Mutations in a nanobody designed against a clostridial VapC ribonuclease

Target, ribonuclease VapC from Clostridia: MKNSPKCYILDSYAVLCYLQNEPGAQEVEAILKEAQRGRAKIYITWVNLGEVYYRVWREYGKDEAAEIIELVQAWPVELLVADARLTLAAAAIKAQNRLAYADGFAIAAAELHKGLLVTGDPEIKKASRKLGFEIIWLE

Starting nanobody: EVQLVESGGGLVQAGGSLRLSCVASGITISGNAMAWYRQPPGNERDWVATIVNEWTNYADSVKGRFTVSRDNAKNTLYLQMNSLEPEDTATYYCWDFRNNIWGQGTLVTVSS

Predicted structure:
């Protein structure tokens, strides 16, 4: 009996990989299509989307960054607000590991939602063995 | 050599339609995030529309009137512009996010 769809978290690596059509982009496309069909649930934290924003701004410009954020909001994804529960979970991960704070938010979201973290970030892959969350490796 | 070349611009009366093309050579645009921008005379470049595979988004000023699409077999991006207004007068550029490449532009003039 099939009761619930798979749950995925996209970090900034996954979003940029898809937007830039880098290796692993096809895996992200497949996940987005499954979510569009109601077969998967996808989360992105606003902190990780904020990282997409400033990376696109630095590389291409502010206007390009703003429109990319608008595009992602139209995807079949749920954008998670950094409430107290998510923020303190992310901070606990940051306190105990040498990770970027935004990586802590992606990991915390994966743990709280019991989801698969979609990434190609080697530091997150390293952390997955230690912390027990599962990843979908992009490459 | 890598190029994006826009075409299809011209003079059109208000209320009319035009279809712009952006042909890519030296790169494959299938799967890339691609966008249309426009630069009205004497003004800054404004975003118009973006496409990534089946996902599209539009500036509020063109929503419902313009449609972005692509034909991967022809390595071509399109912009269908309907119900044109004099305020749509601009040079229209295509942009490839992955490679950060711009075309040279095609001029659209909408007369009242």
């Amino acid at each position: 009996m099939k009761n619930s769809p798979k749950c995925y978290i996209l970090d900034s690596y996954a979003v940029l990989c898809y937007l830039q059509n880098e290796p692993g982009a096809q895996e992200v496309e497949a996940i987005l299509k499954e979510a569009q069909r109601g077969r998967a649930k996808i989360y992105i934290t606003w902190v990780n989307l904020g990282e997409v924003y400033y990376r696109v701004w630095r590389e291409y410009g502010k206007d390009e960054a703003a429109e990319i954020i608008e595009l992602v909001q139209a995807w079949p994804v749920e954008l998670l607000v950094a409430d107290a529960r998510l923020t303190l979970a992310a901070a606990a991960i940051k306190a105990q590991n040498r990770l970027a704070y935004a990586d802590g938010f992606a990991i915390a979201a994966a743990e709280l939602h019991k989801g698969l973290l979609v990434t190609g970030d080697p530091e997150i892959k390293k952390a997955s063995r230690k912390l027990g969350f599962e990843i979908i490796w992009l490459e | 050599e890598v190029q994006l070349v826009e075409s299809g611009g011209g003079l059109v009366q208000a209320g009319g339609s035009l279809r712009l093309s952006c042909v890519a050579s030296g790169i494959t645009i299938s799967g890339n995030a691609m966008a249309w921008y426009r630069q009205p005379p004497g003004n800054e470049r404004d975003w118009v529309a973006t496409i990534v595979n089946e996902w599209t988004n539009y500036a509020d000023s063109v929503k419902g009137r313009f449609t972005v699409s692509r034909d991967n077999a022809k390595n071509t991006l399109y912009l269908q512009m309907n119900s044109l207004e004099p305020e749509d007068t601009a040079t229209y550029y295509c942009w490839d996010f992955r490679n950060n490449i711009w075309g040279q532009g095609t001029l659209v003039t909408v007369s009242s």

The site on VapC was largely helical. It combined hydrophobic residues, including Tyr18, Leu19, Tyr60, Ile68, Leu71 and Trp75, with a polar stretch from Gln20 to Glu22 and further acidic residues such as Glu29, Glu64 and Glu67. Numbering is sequential along each chain and follows no antibody scheme. All structures and outcomes described here were predicted by a model, and none was measured in an experiment. Each design was made by mutating the best nanobody so far, called the incumbent.

The first design changed alanine 33 to asparagine in CDR1 and phenylalanine 97 to serine in CDR3. Ala33 had only grazed target Leu19, whereas Phe97 had nestled among target Leu19, Gln20, Val56, Tyr60 and Ile68, its backbone hydrogen-bonded to Tyr60. Predicted affinity was far lower, and the starting nanobody remained the incumbent. No reliable pose emerged. Serine probably left the phenyl ring's pocket empty, although the polar Asn33 may also have contributed.

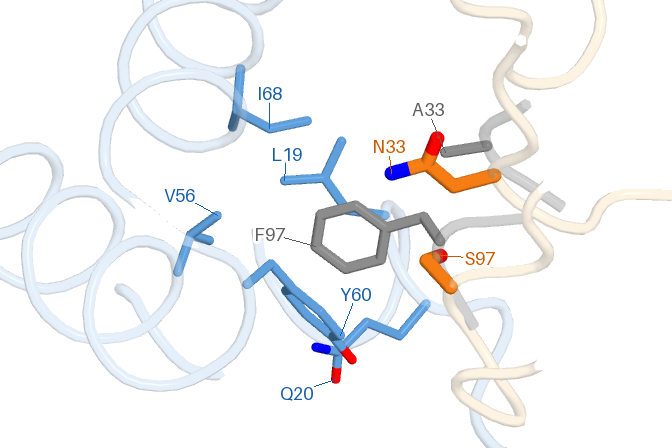
Phenylalanine 97 to serine and alanine 33 to asparagine, with old side chains in gray, new ones in orange and target residues, including Leu19, Tyr60 and Ile68, in blue. The close-ups each come from a single predicted structure, whose polar contacts are dashed; some don't hold up in repeat predictions, and the text doesn't count them.

Glycine 31 to proline was next paired with tryptophan 55 to isoleucine. Gly31, in CDR1, had brushed target Tyr18 and Asn21. Trp55, in CDR2, had hydrogen-bonded to target Tyr18 and lain against it, Leu32, Gln36, Trp75 and Pro76. The pair was predicted to diminish binding sharply and was dropped. The complex became uncertain, perhaps because isoleucine lacks the indole's broad face and hydrogen-bond donor, or because proline constrained CDR1.

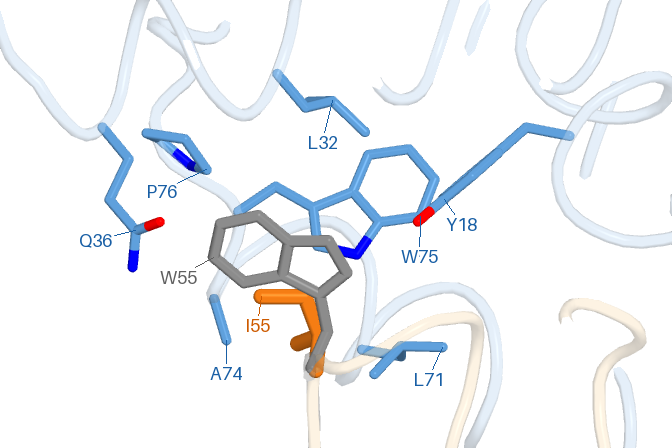
Tryptophan 55 to isoleucine, overlaid on the earlier pose, with target Tyr18, Leu32, Trp75 and Pro76.

The third design changed glutamate 54 to arginine in CDR2 and asparagine 100 to aspartate in CDR3. Glu54 had sat near the like-charged target Glu29, and Asn100 had rested on target Tyr60. These mutations were expected to hurt badly and were not kept. The nanobody could not be placed with confidence. Arginine should have relieved a repulsion, but its bulk, or the new aspartate's charge near an acidic helix, may have outweighed that.

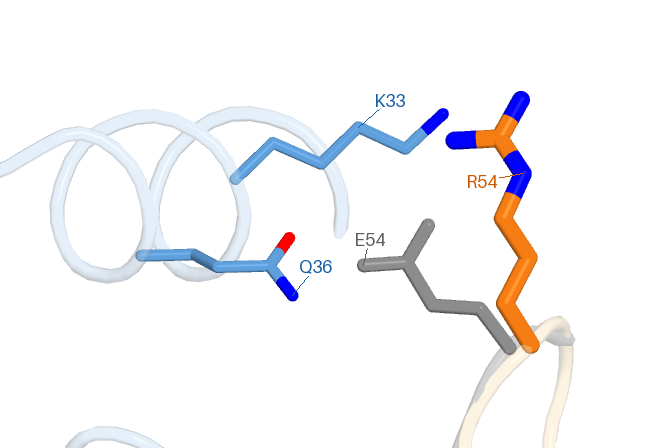
Glutamate 54 to arginine, overlaid on the earlier pose, with target Lys33 and Gln36.

Asparagine 32 to arginine came with tryptophan 95 to phenylalanine. Asn32, in CDR1, had hydrogen-bonded to target Asn21, and Trp95, in CDR3, had pressed against target Tyr60 and Glu64. The combination was predicted to be strongly deleterious and was discarded. No dependable structure resulted. Arginine may have been too long to preserve the hydrogen bond, and the smaller ring may have covered less of the helix.

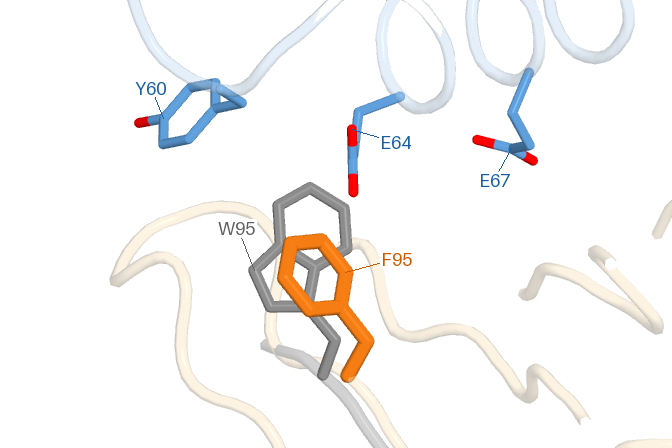
Tryptophan 95 to phenylalanine, with target Tyr60, Glu64 and Glu67.

The fifth design changed tryptophan 95 to methionine and phenylalanine 97 to valine, replacing the CDR3 rings that had both leaned on target Tyr60. Predicted affinity was much lower, so the incumbent stood. The binding mode was unresolved. Both replacements were hydrophobic, which suggested that size or aromatic shape mattered at one or both positions.

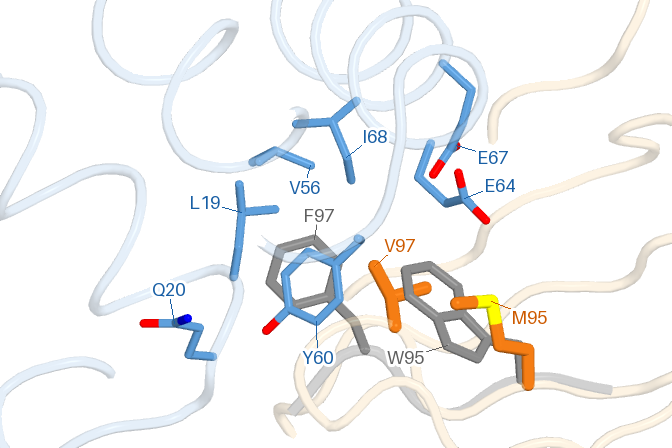
Tryptophan 95 to methionine and phenylalanine 97 to valine, overlaid on the earlier pose, with target Leu19, Tyr60, Glu64 and Ile68.

Glycine 31 to glutamine was combined with asparagine 100 to phenylalanine. The glycine had lightly touched target Tyr18 and Asn21, and the asparagine had met target Tyr60. This design was expected to hurt binding severely and was set aside. It gave no trustworthy pose. A side chain at position 31 may have disturbed a loop shape that suited glycine, or the added ring may have crowded CDR3.

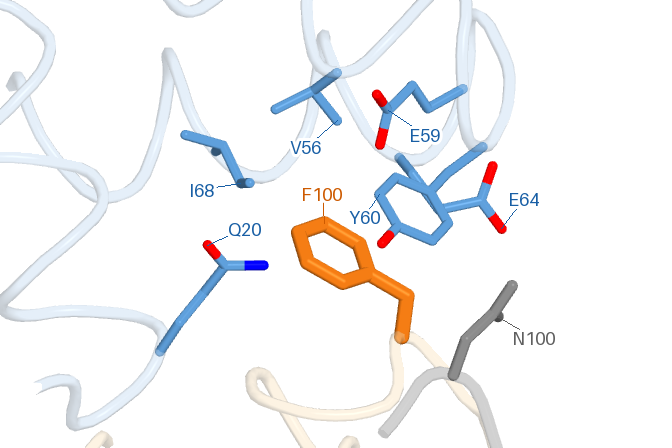
Asparagine 100 to phenylalanine, with target Val56, Glu59 and Tyr60.

The seventh design changed asparagine 32 to histidine and arginine 98 to glutamine. Asn32 had bonded to target Asn21. Arg98, in CDR3, had lain along target Gln20 and Asn21, hydrogen-bonding to their backbone and forming a salt bridge with Glu22. The mutations were predicted to diminish binding greatly and were rejected. New contacts could not be assigned. Neutral glutamine cannot form a salt bridge, a plausible cause, though histidine's effect was not separable.

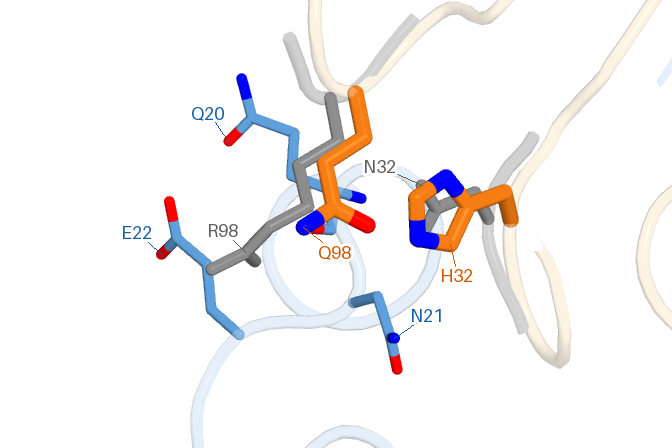
Arginine 98 to glutamine and asparagine 32 to histidine, with target Gln20, Asn21 and Glu22.

Glycine 31 to serine and glutamate 54 to lysine followed, altering the residue that skimmed target Tyr18 and Asn21 and the one beside target Glu29. Predicted affinity was far lower, and the starting nanobody stayed in place. The pose was undetermined. Reversing the charge at position 54 either did not help or was masked by the loss of glycine.

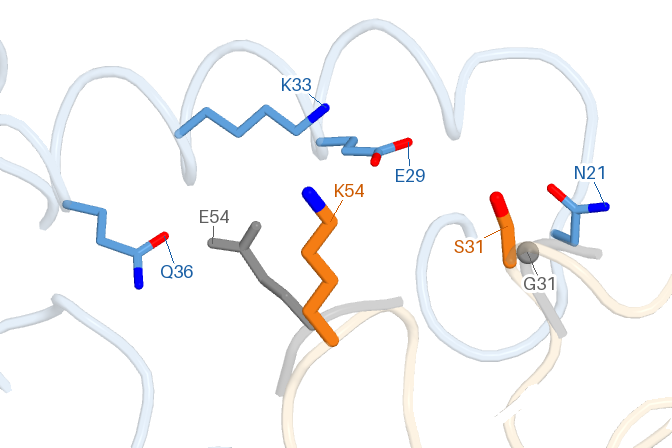
Glutamate 54 to lysine and glycine 31 to serine, with target Asn21, Glu29, Lys33 and Gln36.

The ninth design changed alanine 33 to valine and arginine 98 to lysine. The alanine had scarcely reached target Leu19, while the arginine had engaged target Gln20, Asn21 and Glu22. The pair was predicted to boost binding, and this design became the incumbent. Val33 packed against target Leu19 and Leu71. Lys98 kept the backbone hydrogen bonds and the salt bridge, though it no longer packed against target Asn21. Fuller hydrophobic packing with the charge preserved was a likely explanation, but neither mutation was tested alone.

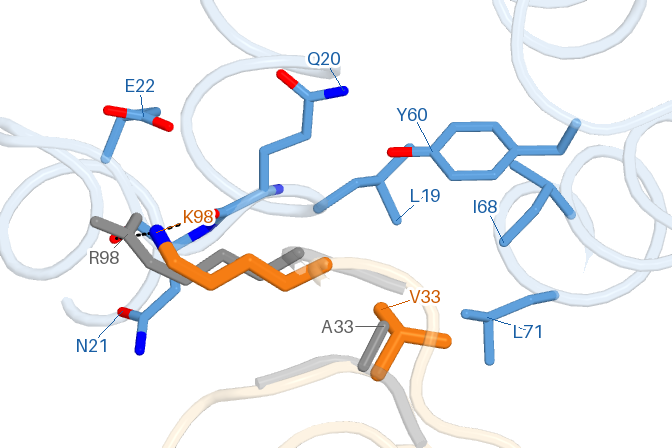
Alanine 33 to valine and arginine 98 to lysine, with target Leu19, Gln20, Asn21, Glu22 and Leu71.

On that background, asparagine 32 to aspartate was joined by lysine 98 to leucine. Both old residues had hydrogen-bonded to the target at Asn21, and the lysine had also held Gln20 and Glu22. The result was predicted to be highly deleterious and was not carried forward. No convincing complex formed in the model. Removing a positive charge and adding a negative one probably suited the surroundings of target Glu22 poorly.

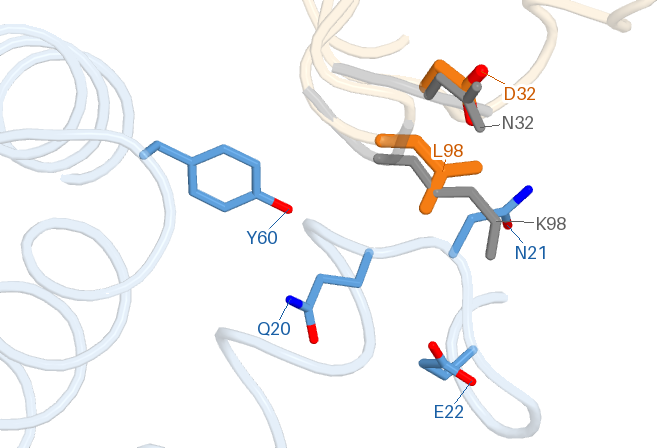
Lysine 98 to leucine and asparagine 32 to aspartate, with target Gln20, Asn21 and Glu22.

The eleventh design changed valine 33 to isoleucine and glutamate 54 to asparagine. Val33 had contacted target Leu19 and Leu71, and Glu54 had remained near target Glu29. Predicted affinity was much lower, leaving the incumbent unchanged. Without a reliable pose, contacts could not explain why such modest substitutions cost so much.

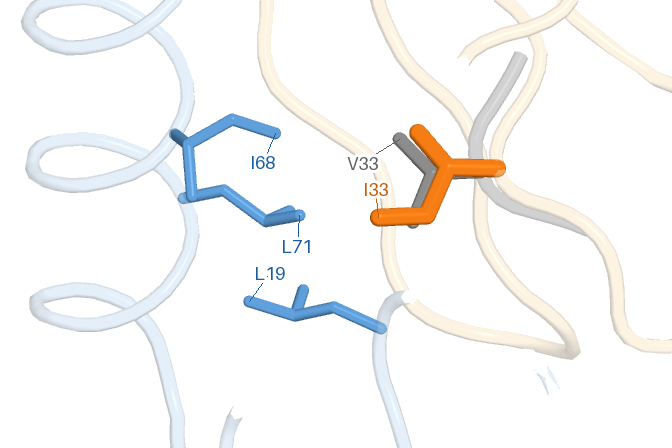
Valine 33 to isoleucine, with target Leu19, Ile68 and Leu71.

Valine 33 to tyrosine and asparagine 100 to tyrosine then replaced the residues facing target Leu19 and Leu71, and target Tyr60, respectively. They were expected to hurt greatly and were abandoned. The nanobody's placement was uncertain. Tyrosine may have overfilled the space at position 33, and a ring at position 100 may have added crowding.

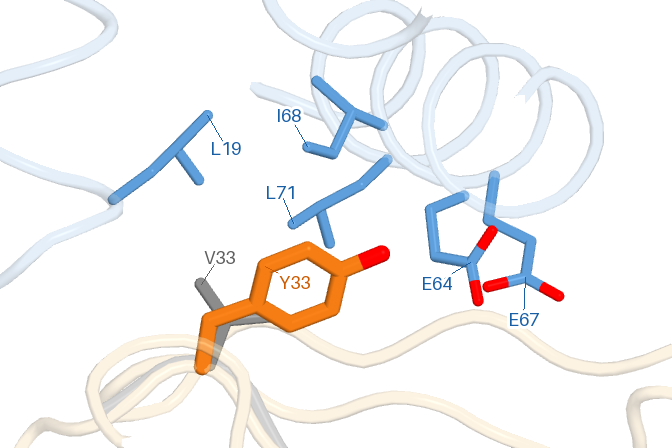
Valine 33 to tyrosine, with target Leu19, Glu67, Ile68 and Leu71.

The thirteenth design changed valine 52 to leucine and tryptophan 55 to tyrosine, both in CDR2. In the incumbent, Val52 had touched target Tyr18 and Leu71, while Trp55 had kept its broad packing and hydrogen-bonded to target Tyr18 and Glu29. The pair was predicted to be roughly neutral and was not adopted. Leu52 met the same partners as valine. Tyr55 still lay against target Tyr18, Trp75 and Pro76, but lost the hydrogen bonds and the reach to Leu32 and Gln36. Nanobody Ser30 also lost its backbone bond to target Asn21, and nanobody Asn53 its packing against target Glu29. A smaller aromatic ring may have sufficed, or leucine may have offset its cost.

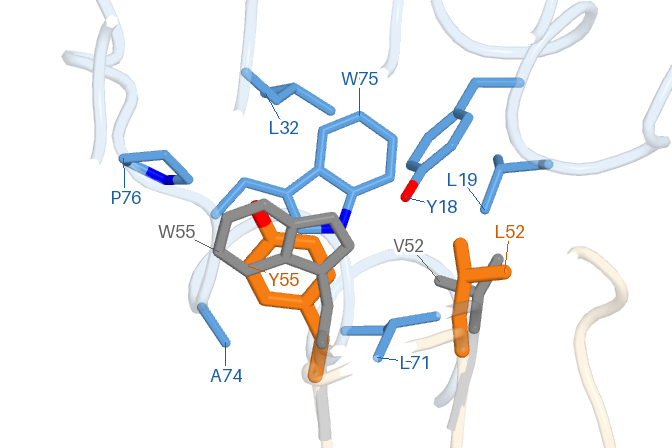
Tryptophan 55 to tyrosine and valine 52 to leucine, with target Tyr18, Leu71, Trp75 and Pro76.

Threonine 56 to glutamine was tried with asparagine 100 to threonine. Thr56, in CDR2, had made no consistent target contact, and Asn100 had rested on target Tyr60. Predicted affinity was lower, and the incumbent was retained. Gln56 only grazed target Leu71 and Ala74, while Thr100 still met target Tyr60. The cost may have been indirect, since nanobody Val33 and Thr50 lost their packing against target Leu71, and nanobody Phe97 its backbone bond to target Tyr60.

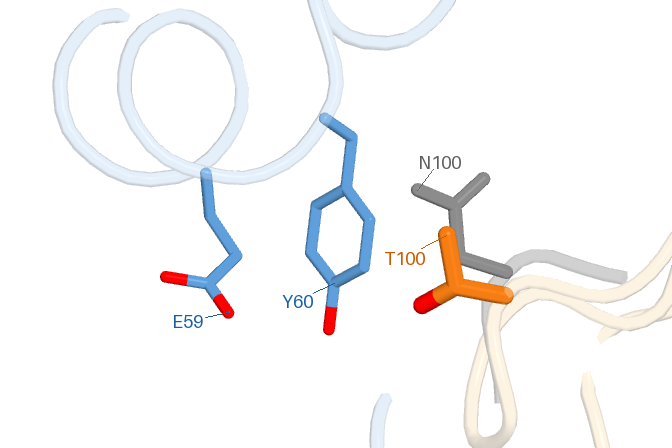
Asparagine 100 to threonine, with target Glu59 and Tyr60.

The fifteenth design changed valine 33 to leucine and valine 52 to leucine. The former had contacted target Leu19 and Leu71, the latter target Tyr18 and Leu71. Together they were predicted to be beneficial, giving a new incumbent. Leu33 shifted to target Ile68, while Leu52 added target Leu19 to its partners. The longer side chains probably filled the hydrophobic patch better between them, although nanobody Thr50 lost its packing against target Leu71, and nanobody Trp55 its bond to target Glu29.

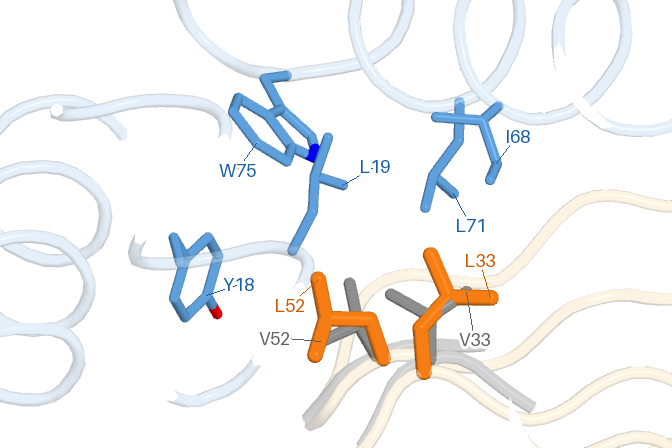
Valine 33 to leucine and valine 52 to leucine, with target Tyr18, Leu19, Ile68 and Leu71.

Leucine 33 to isoleucine was then paired with leucine 52 to valine. Leu33 had lain against target Ile68, and Leu52 against target Tyr18, Leu19 and Leu71. The mutations were predicted to diminish binding sharply and were discarded. No credible pose remained, although this sequence differed from the ninth design only in having isoleucine for valine at position 33. That implicated Ile33, which could also account for the eleventh design. Its extra carbon on a beta-branched side chain may have clashed where leucine could turn aside.

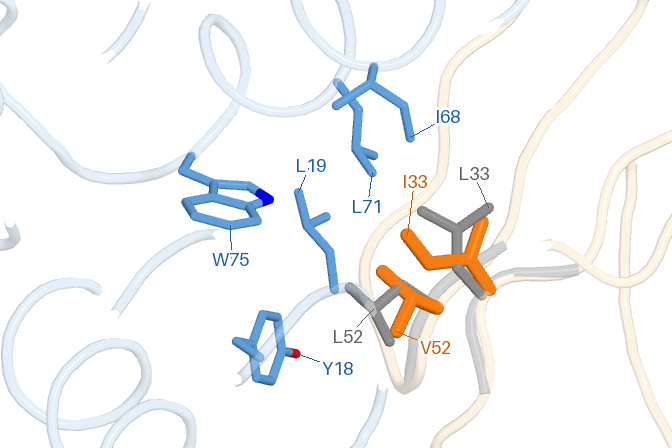
Leucine 33 to isoleucine and leucine 52 to valine, with target Tyr18, Leu19, Ile68 and Leu71.

The fifteenth design was the best overall, with a confidently modelled interface and far higher predicted affinity than the starting nanobody. It carried alanine 33 to leucine, valine 52 to leucine and arginine 98 to lysine.

Final nanobody: EVQLVESGGGLVQAGGSLRLSCVASGITISGNLMAWYRQPPGNERDWVATILNEWTNYADSVKGRFTVSRDNAKNTLYLQMNSLEPEDTATYYCWDFKNNIWGQGTLVTVSS

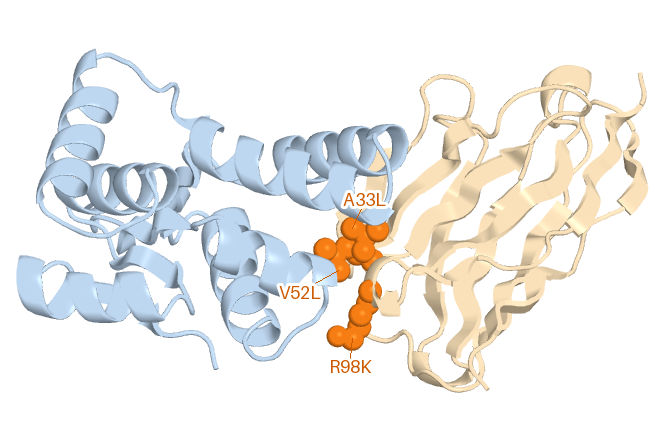
The final complex, with the target in pale blue, the nanobody in pale orange and side chains that differ from the start as orange spheres.

The predictions favored a binder with leucines at positions 33 and 52, covering target Tyr18, Leu19, Ile68 and Leu71. Aromatic residues carried much of the remaining interface: Trp95 and Phe97 around target Tyr60, and Trp55 against target Tyr18, Trp75 and Pro76, where tyrosine was tolerated alongside binder Leu52. The target's polar stretch was best matched by binder Asn32 and a positive side chain, lysine or arginine, at position 98. Isoleucine at position 33 was the clearest thing to avoid. The predictions also disfavored designs that put asparagine or tyrosine there, shrank the CDR3 rings, removed the ring at 55 or the charge at 98, or replaced binder Gly31, Asn32, Glu54 or Asn100, although those mutations came in pairs and their individual costs remained uncertain.